# Substitutions in a minibinder against RimI

The target is ribosomal protein S18 acetylase RimI from Flavobacteriaceae.

Target sequence: MIKVKKILTEETYTIRFEVLRKDIPLPYKFNGDFEKETFHLGAFKNNQLIAVSSFMKVSNNNFYGDQFQLRGMATLESFQGLGAGKLMVDKAIEILKTQKIDYLWCNARVIAVDFYKKQGFKIAGELFDIKYVGSHYLMFNELK

Starting binder sequence: SFSEEEKKKKIKEIKEFRKKAEKLLEEGKFDEAYELTKDFAEYLFGGQQDEIDIVLDFFVEYVEGGEYQKFLDLSEDYLLDYVEKQ

Backbone model:
């Protein structure tokens, strides 16, 4: 039903804007979008792009080894709850394990913490606030 | 958190960063302005990648979009607000 595949950077823009940036003064084009090691995933239902996520080779000081950051996880509102996010994370972990990456990490909105825990992520550290975006936890998945 | 003395120092450094970045951008030295911005964000935020990301995303969107004055305004406001809340 839902198919996940790598997509181009520009294919992320509309969903990033609609879901993450529409009502706040933050951009939908991300630093690192075009770096060689960056990849983006799209989830498709009936050939329609319904969700996006981006994965960048960026290290967080809380972890050692090779790392990727997950940014811009977004599912169109009318398609939320169908498992698109899980499928994208599963595909990303598969790709990253092939590359022998040690950690996948993200700054997870509080409302998404349970979702990431179900995908094997753990909380690292305390709750913090990001201006315009709200309360977050640093979360990580050790890939081994 | 920052002491009041640390806040005053950081505010001065943010204004100096803006002046240096503006000069580089006016001269079309976009790679140098990017590295200056990245270095300053890493210094100010102390490795808080989410904060660094936001400032660098402003750079990508507005400098590469031909609106470097908007980058300067938005990044300064963001940096000052961060310091005030510490």
């Amino acid at each position: 039903m839902i198919k996940v595949k790598k997509i181009l950077t520009e294919e992320t823009y509309t969903i990033r804007f609609e879901v993450l940036r529409k009502d706040i003064p933050l951009p939908y084009k991300f630093n690192g979008d075009f770096e060689k090691e960056t990849f983006h995933l799209g989830a498709f239902k009936n050939n329609q792009l319904i969700a996006v996520s981006s994965f960048m080779k960026v290290s967080n000081n809380n972890f050692y080894g090779d790392q990727f950051q997950l940014r811009g996880m977004a599912t169109l509102e009318s398609f939320q709850g169908l498992g698109a996010g899980k499928l994208m994370v599963d595909k990303a972990i598969e790709i990253l394990k092939t590359q022998k990456i040690d950690y996948l990490w993200c700054n997870a909105r509080v409302i998404a913490v349970d979702f990431y825990k179900k995908q094997g992520f753990k909380i690292a550290g305390e709750l913090f606030d990001i201006k315009y975006v709200g309360s977050h936890y640093l979360m990580f998945n050790e890939l081994k | 958190s920052f002491s009041e003395e640390e806040k005053k120092k950081k505010i001065k450094e943010i204004k100096e960063f803006r002046k240096k970045a503006e000069k580089l951008l006016e001269e079309g030295k976009f790679d140098e302005a990017y590295e200056l911005t990245k270095d300053f964000a890493e210094y100010l935020f102390g490795g808080q990648q989410d904060e660094i990301d936001i400032v660098l995303d402003f750079f990508v969107e507005y400098v590469e979009g031909g609106e470097y004055q908007k980058f300067l305004d938005l990044s300064e406001d963001y940096l000052l607000d961060y310091v005030e809340k510490q």

All structures and outcomes here come from computer predictions of the complex and its interface, not from measurements.

1. Problem: The binder's Val60, on helix 3, rests against the target's Asn31. What does Val60Gln do? Solution: The variant ranks lower than the starting design. It has no reliable pose, so a preference for a compact, nonpolar side chain here is only an inference.

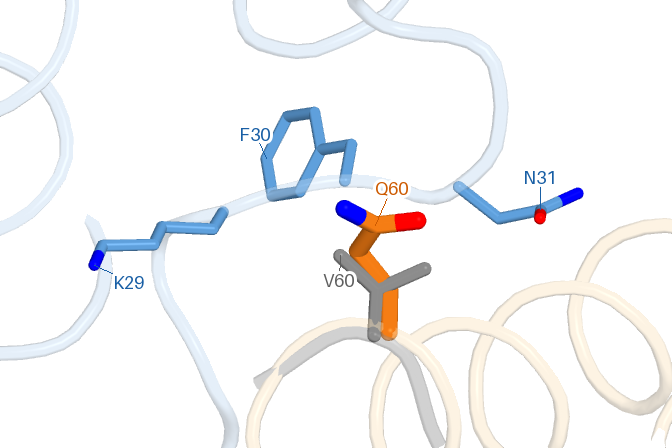
Val60Gln near target Phe30 and Asn31, with the old side chain gray, the new one orange and target residues blue. The close-ups each come from a single predicted structure, whose polar contacts are dashed; the discussion ignores those that don't recur across predictions.

2. Problem: Gln49, also on binder helix 3, touches the target's Val58 and Trp105. How does Gln49Tyr fare? Solution: It comes out behind in the prediction. The binder's placement is uncertain, but the ring may be too bulky for this spot.

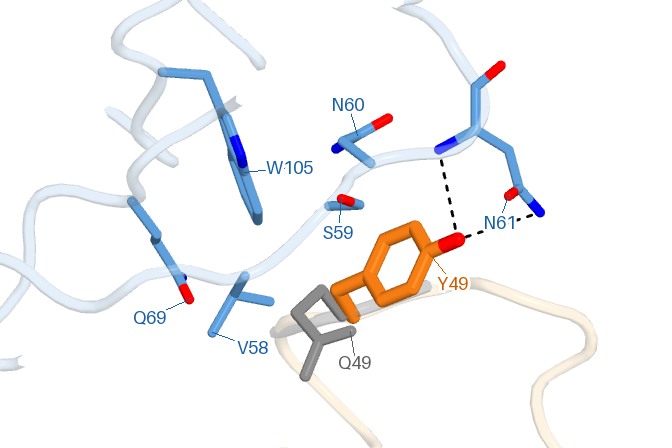
Gln49Tyr beside target Val58 and Trp105.

3. Problem: The binder's Asp57, on helix 3, contacts target Pro27 and Phe30, hydrogen-bonds to the backbone of Asn31 and forms a salt bridge with Arg71. What follows from Asp57Trp? Solution: It is predicted to weaken binding, and no dependable pose emerges. The likely cost is the carboxylate, whose polar interactions tryptophan cannot reproduce.

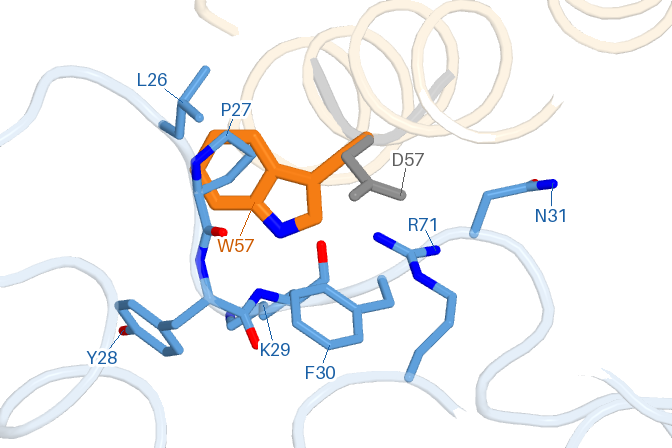
Asp57Trp, overlaid on the earlier design's pose, with target Pro27, Phe30, Asn31 and Arg71.

4. Problem: Tyr78, on binder helix 4, lies against the target's Lys131 and Tyr132. What is the effect of Tyr78Leu? Solution: The design ranks lower. Its contacts are unresolved, though leucine plausibly offers less packing surface than a broad ring.

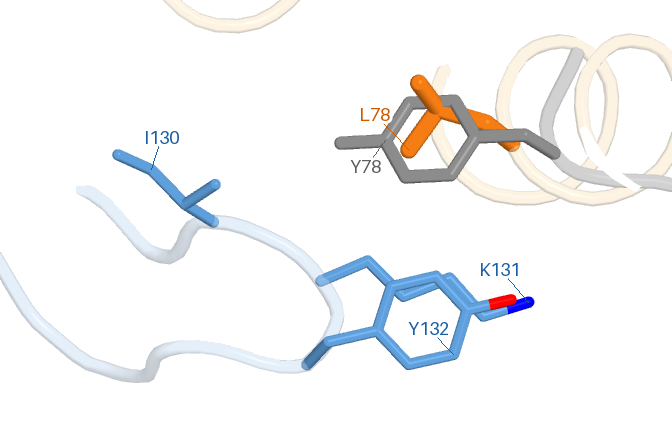
Tyr78Leu with target Ile130, Lys131 and Tyr132.

5. Problem: On the same binder helix, Tyr78 meets target Lys131 and Tyr132, while the binder's Lys85 only grazes that target lysine. What about Tyr78Val + Lys85Trp? Solution: The pair falls behind in the prediction and cannot be placed with confidence. Losing the tyrosine may again matter, but the two effects cannot be separated.

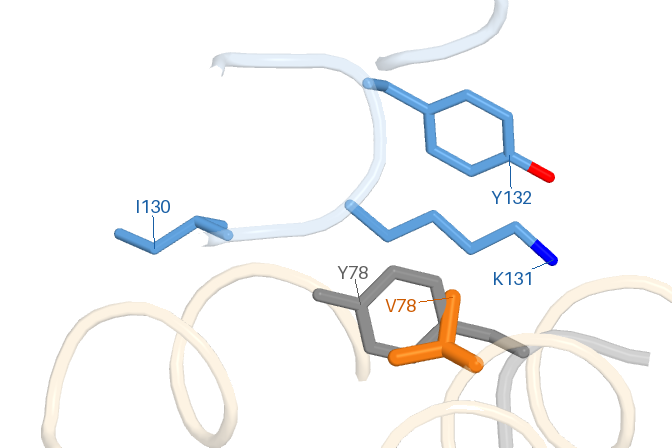
Tyr78Val near target Lys131 and Tyr132.

6. Problem: Leu56, on binder helix 3, sits against the target's Asn31. How does Leu56Gln compare? Solution: Predicted binding weakens. There is no trustworthy pose, but as at binder position 60, nonpolar packing may suit this spot better than another amide.

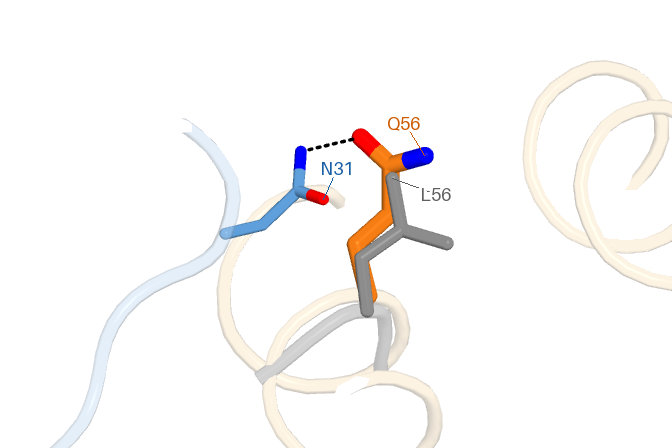
Leu56Gln beside target Asn31.

7. Problem: The binder's Gln49 contacts target Val58 and Trp105. Where does Gln49Phe rank? Solution: It ranks lower, leaving the start as the best design so far. The pose is uncertain, but since both tyrosine and phenylalanine lose here, the ring is a likelier cause than the hydroxyl.

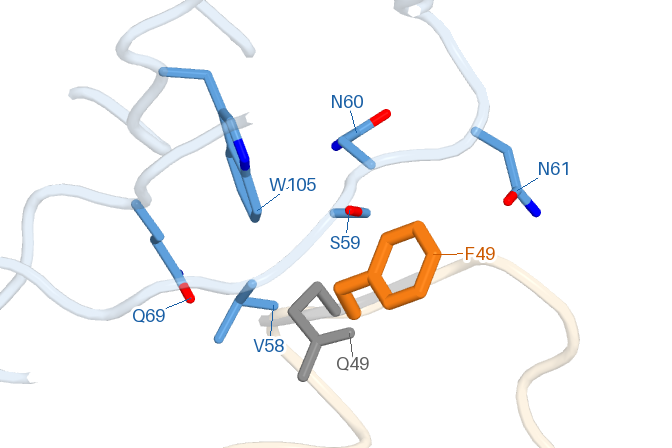
Gln49Phe with target Val58 and Trp105.

8. Problem: Tyr34, on binder helix 2, both packs against and hydrogen-bonds to the target's Asn31. What does Tyr34Lys do? Solution: It comes out ahead in the prediction and becomes the best design so far. Lys34 keeps the hydrogen bond and gives up the packing. A flexible donor may suit the target's amide, although the contacts alone do not explain the gain.

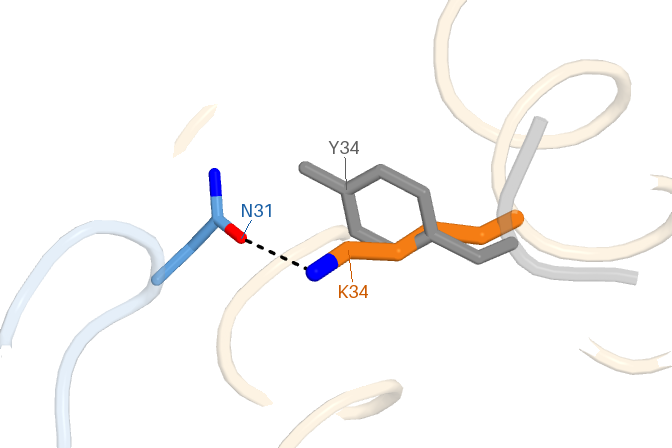
Tyr34Lys beside target Asn31.

9. Problem: The binder's Tyr78 leans on target Lys131 and Tyr132. What happens with Tyr78Asp? Solution: This variant ranks far lower than the best design so far and has no settled pose. An acid might in principle pair with the lysine, but the results at this position suggest that the ring's packing matters more.

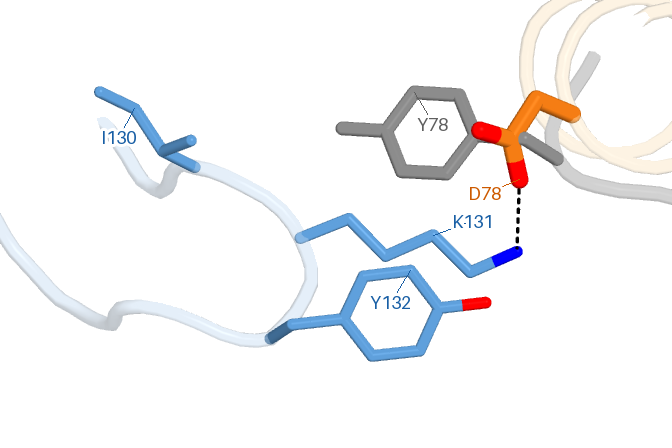
Tyr78Asp near target Lys131 and Tyr132.

10. Problem: On binder helix 3, Asp50 hydrogen-bonds to target Asn107 and touches both it and Ile130. The binder's Asp53 hydrogen-bonds to target Gln69 and forms a salt bridge with Arg71. How does Asp50Glu + Asp53Phe fare? Solution: Together they are predicted to weaken binding. The new contacts cannot be read reliably. Removing the polar interactions of Asp53 is a possible cause, though this variant isolates neither substitution.

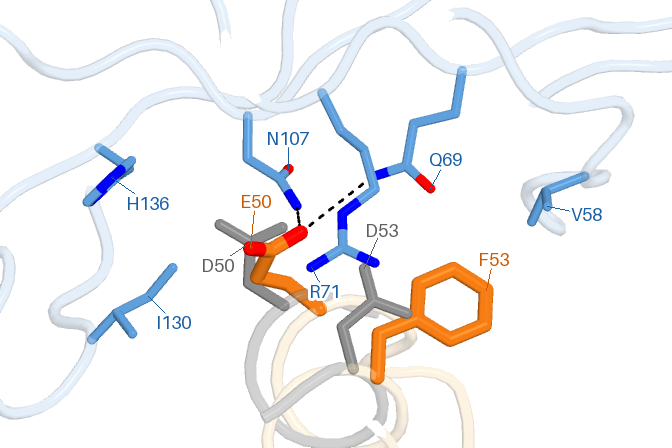
Asp50Glu + Asp53Phe with target Gln69, Arg71, Asn107 and Ile130.

11. Problem: Glu61, on binder helix 3, touches the target's Pro27. What comes of Glu61Met? Solution: The variant ranks far higher, and Met61 is carried forward with Lys34. Methionine lies along target Pro27, Tyr28 and Lys29. Its flexible, nonpolar chain probably covers more of this loop without the cost of burying a charge.

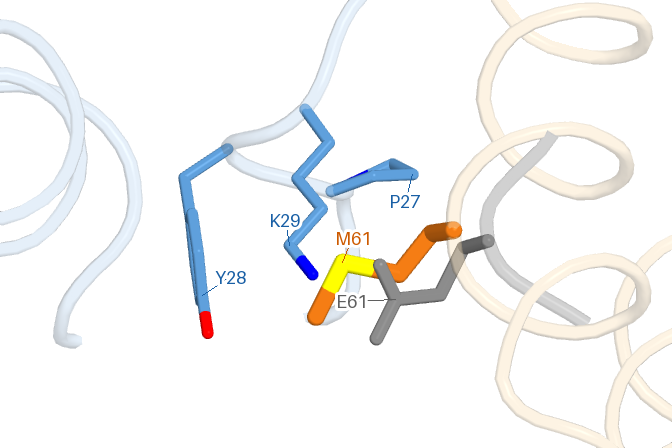
Glu61Met beside target Pro27, Tyr28 and Lys29.

12. Problem: The binder's Lys34 hydrogen-bonds to target Asn31. What does reversing its charge with Lys34Glu do? Solution: The design comes out far behind in the prediction, so lysine stays. Glu34 makes only glancing contact with that asparagine, and the hydrogen bond is gone. Tyrosine and lysine can both donate such a bond, which suggests that this position needs a donor.

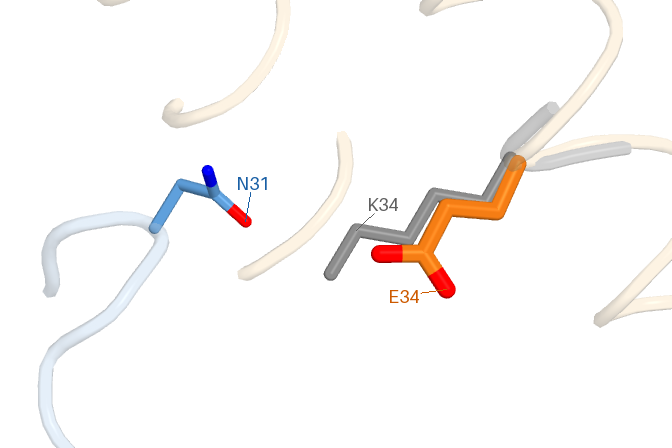
Lys34Glu near target Asn31.

13. Problem: The binder's Asp50 hydrogen-bonds to target Asn107 and packs against it and Ile130. What does Asp50Glu do alone? Solution: It is predicted to strengthen binding and joins the best design so far. Glu50 keeps the same partners, while the binder's Val60 gains contact with target Lys29. The longer side chain may let the helix settle differently. This also points to Asp53Phe as the liability in variant 10, although the surrounding sequence has since changed.

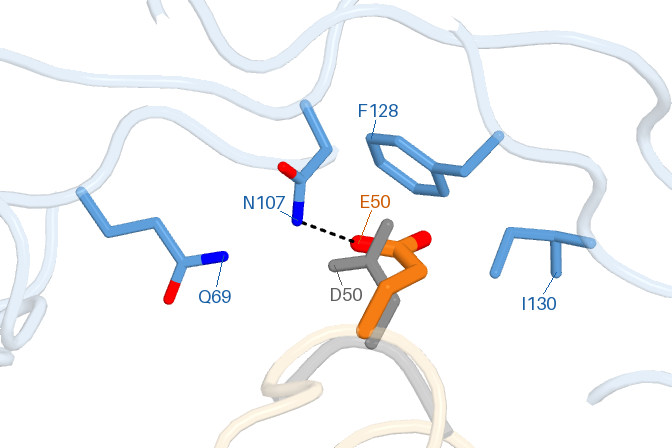
Asp50Glu with target Asn107, Phe128 and Ile130.

14. Problem: The binder's Glu50 now holds the hydrogen bond to target Asn107 and the contact with Ile130. How does Glu50Tyr compare? Solution: The two rank about level, and glutamate is retained. Tyr50 loses the hydrogen bond and rests on target Phe128 and Ile130, so added nonpolar packing seems to offset the lost polar contact.

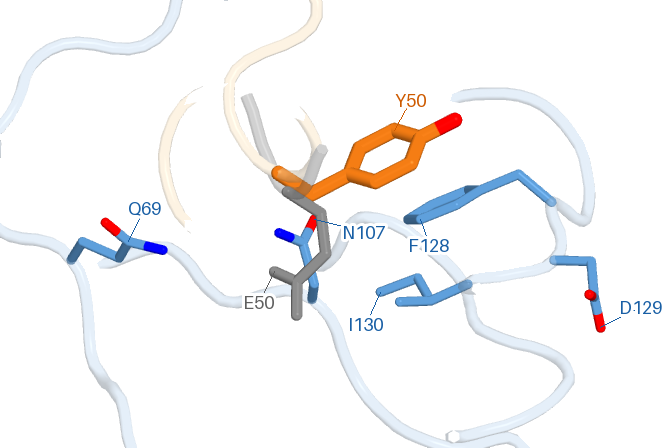
Glu50Tyr beside target Asn107, Phe128 and Ile130.

15. Problem: The binder's Glu50 engages target Asn107 and Ile130, while binder Asp57 links the target's Arg71 and the loop around Phe30. What about Glu50Asn + Asp57Trp? Solution: Predicted binding is much weaker, with no convincing pose. Asp57Trp already ranks lower alone and probably contributes, but the share of Glu50Asn is unknown.

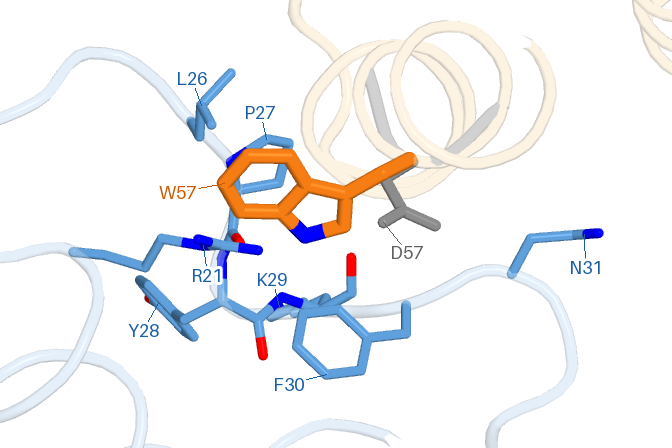
Asp57Trp, overlaid on the earlier design's pose, with target Pro27, Phe30 and Asn31.

16. Problem: Binder neighbors Glu50 and Glu51 both touch target Ile130, and the former also hydrogen-bonds to target Asn107. Where does Glu50Met + Glu51Lys rank? Solution: It ranks higher, and both substitutions are kept. Met50 gives up the hydrogen bond but nestles against target Asn107, Phe128, Ile130 and His136, while the binder's Lys51 still touches target Ile130. Broader packing on these strands could explain the gain, as could the shift in charge, so neither substitution gets sole credit.

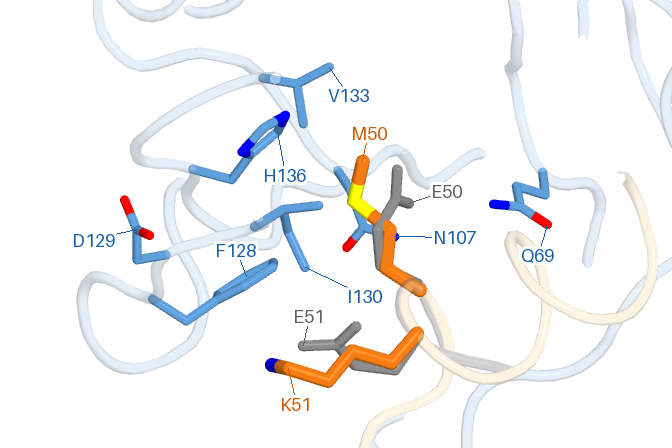
Glu50Met + Glu51Lys with target Asn107, Phe128, Ile130 and His136.

17. Problem: The binder's Asp53 now only brushes target Gln69 and Arg71, while binder Met61 spans target Pro27, Tyr28 and Lys29. What does Asp53Asn + Met61Glu do? Solution: It lands far behind in the prediction and is not kept. Asn53 hydrogen-bonds to target Gln69 and packs against Arg71, but Glu61 misses target Tyr28. The binder's Met50 also loses target Phe128, and its Val60 loses target Phe30. Given variant 11, removing Met61 is the likelier cause, though Asp53Asn is not tested alone.

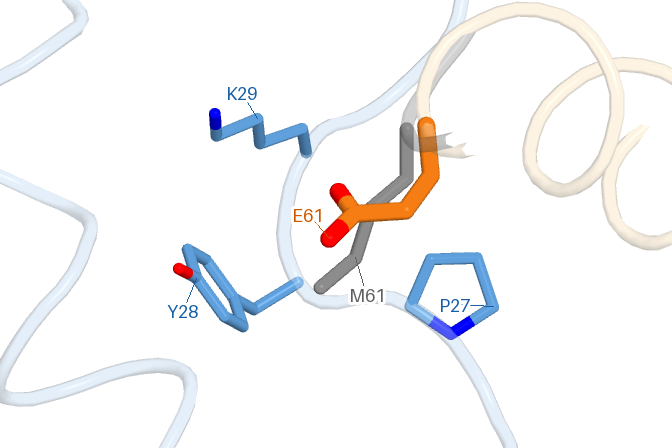
Met61Glu beside target Pro27, Tyr28 and Lys29.

The best design overall is variant 16, which differs from the start by Tyr34Lys + Asp50Met + Glu51Lys + Glu61Met. It ranks far higher than the start, and its interface is predicted with confidence.

Final binder sequence: SFSEEEKKKKIKEIKEFRKKAEKLLEEGKFDEAKELTKDFAEYLFGGQQMKIDIVLDFFVMYVEGGEYQKFLDLSEDYLLDYVEKQ

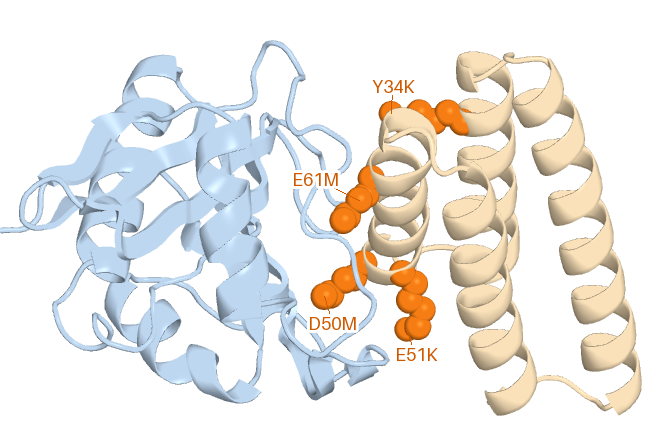
The final complex, with the target pale blue, the binder pale orange and side chains that differ from the start as orange spheres.

Along the target loop from Leu26 to Asn31, the predictions favor nonpolar packing around a few polar anchors. On the binder, that means methionine at 61, leucine at 56, valine at 60 and a hydrogen-bond donor at 34, where lysine does best of those tried. The binder's Asp57 ties this loop to target Arg71, and binder Phe58, which is never varied, covers target Leu26 and Pro27.

Against the target strands bearing Asn107, Phe128 and Ile130, the predictions favor a side chain longer than aspartate at binder position 50, with the best result from Met50 paired with Lys51. The target's Lys131 is met by the binder's Tyr78, which outranks each smaller replacement, and by a salt bridge from binder Asp81.

The binder choices that the predictions disfavor are tyrosine or phenylalanine at 49, glutamine at 56 or 60, tryptophan at 57, acids at 34, 61 or 78 and, less certainly, phenylalanine at 53.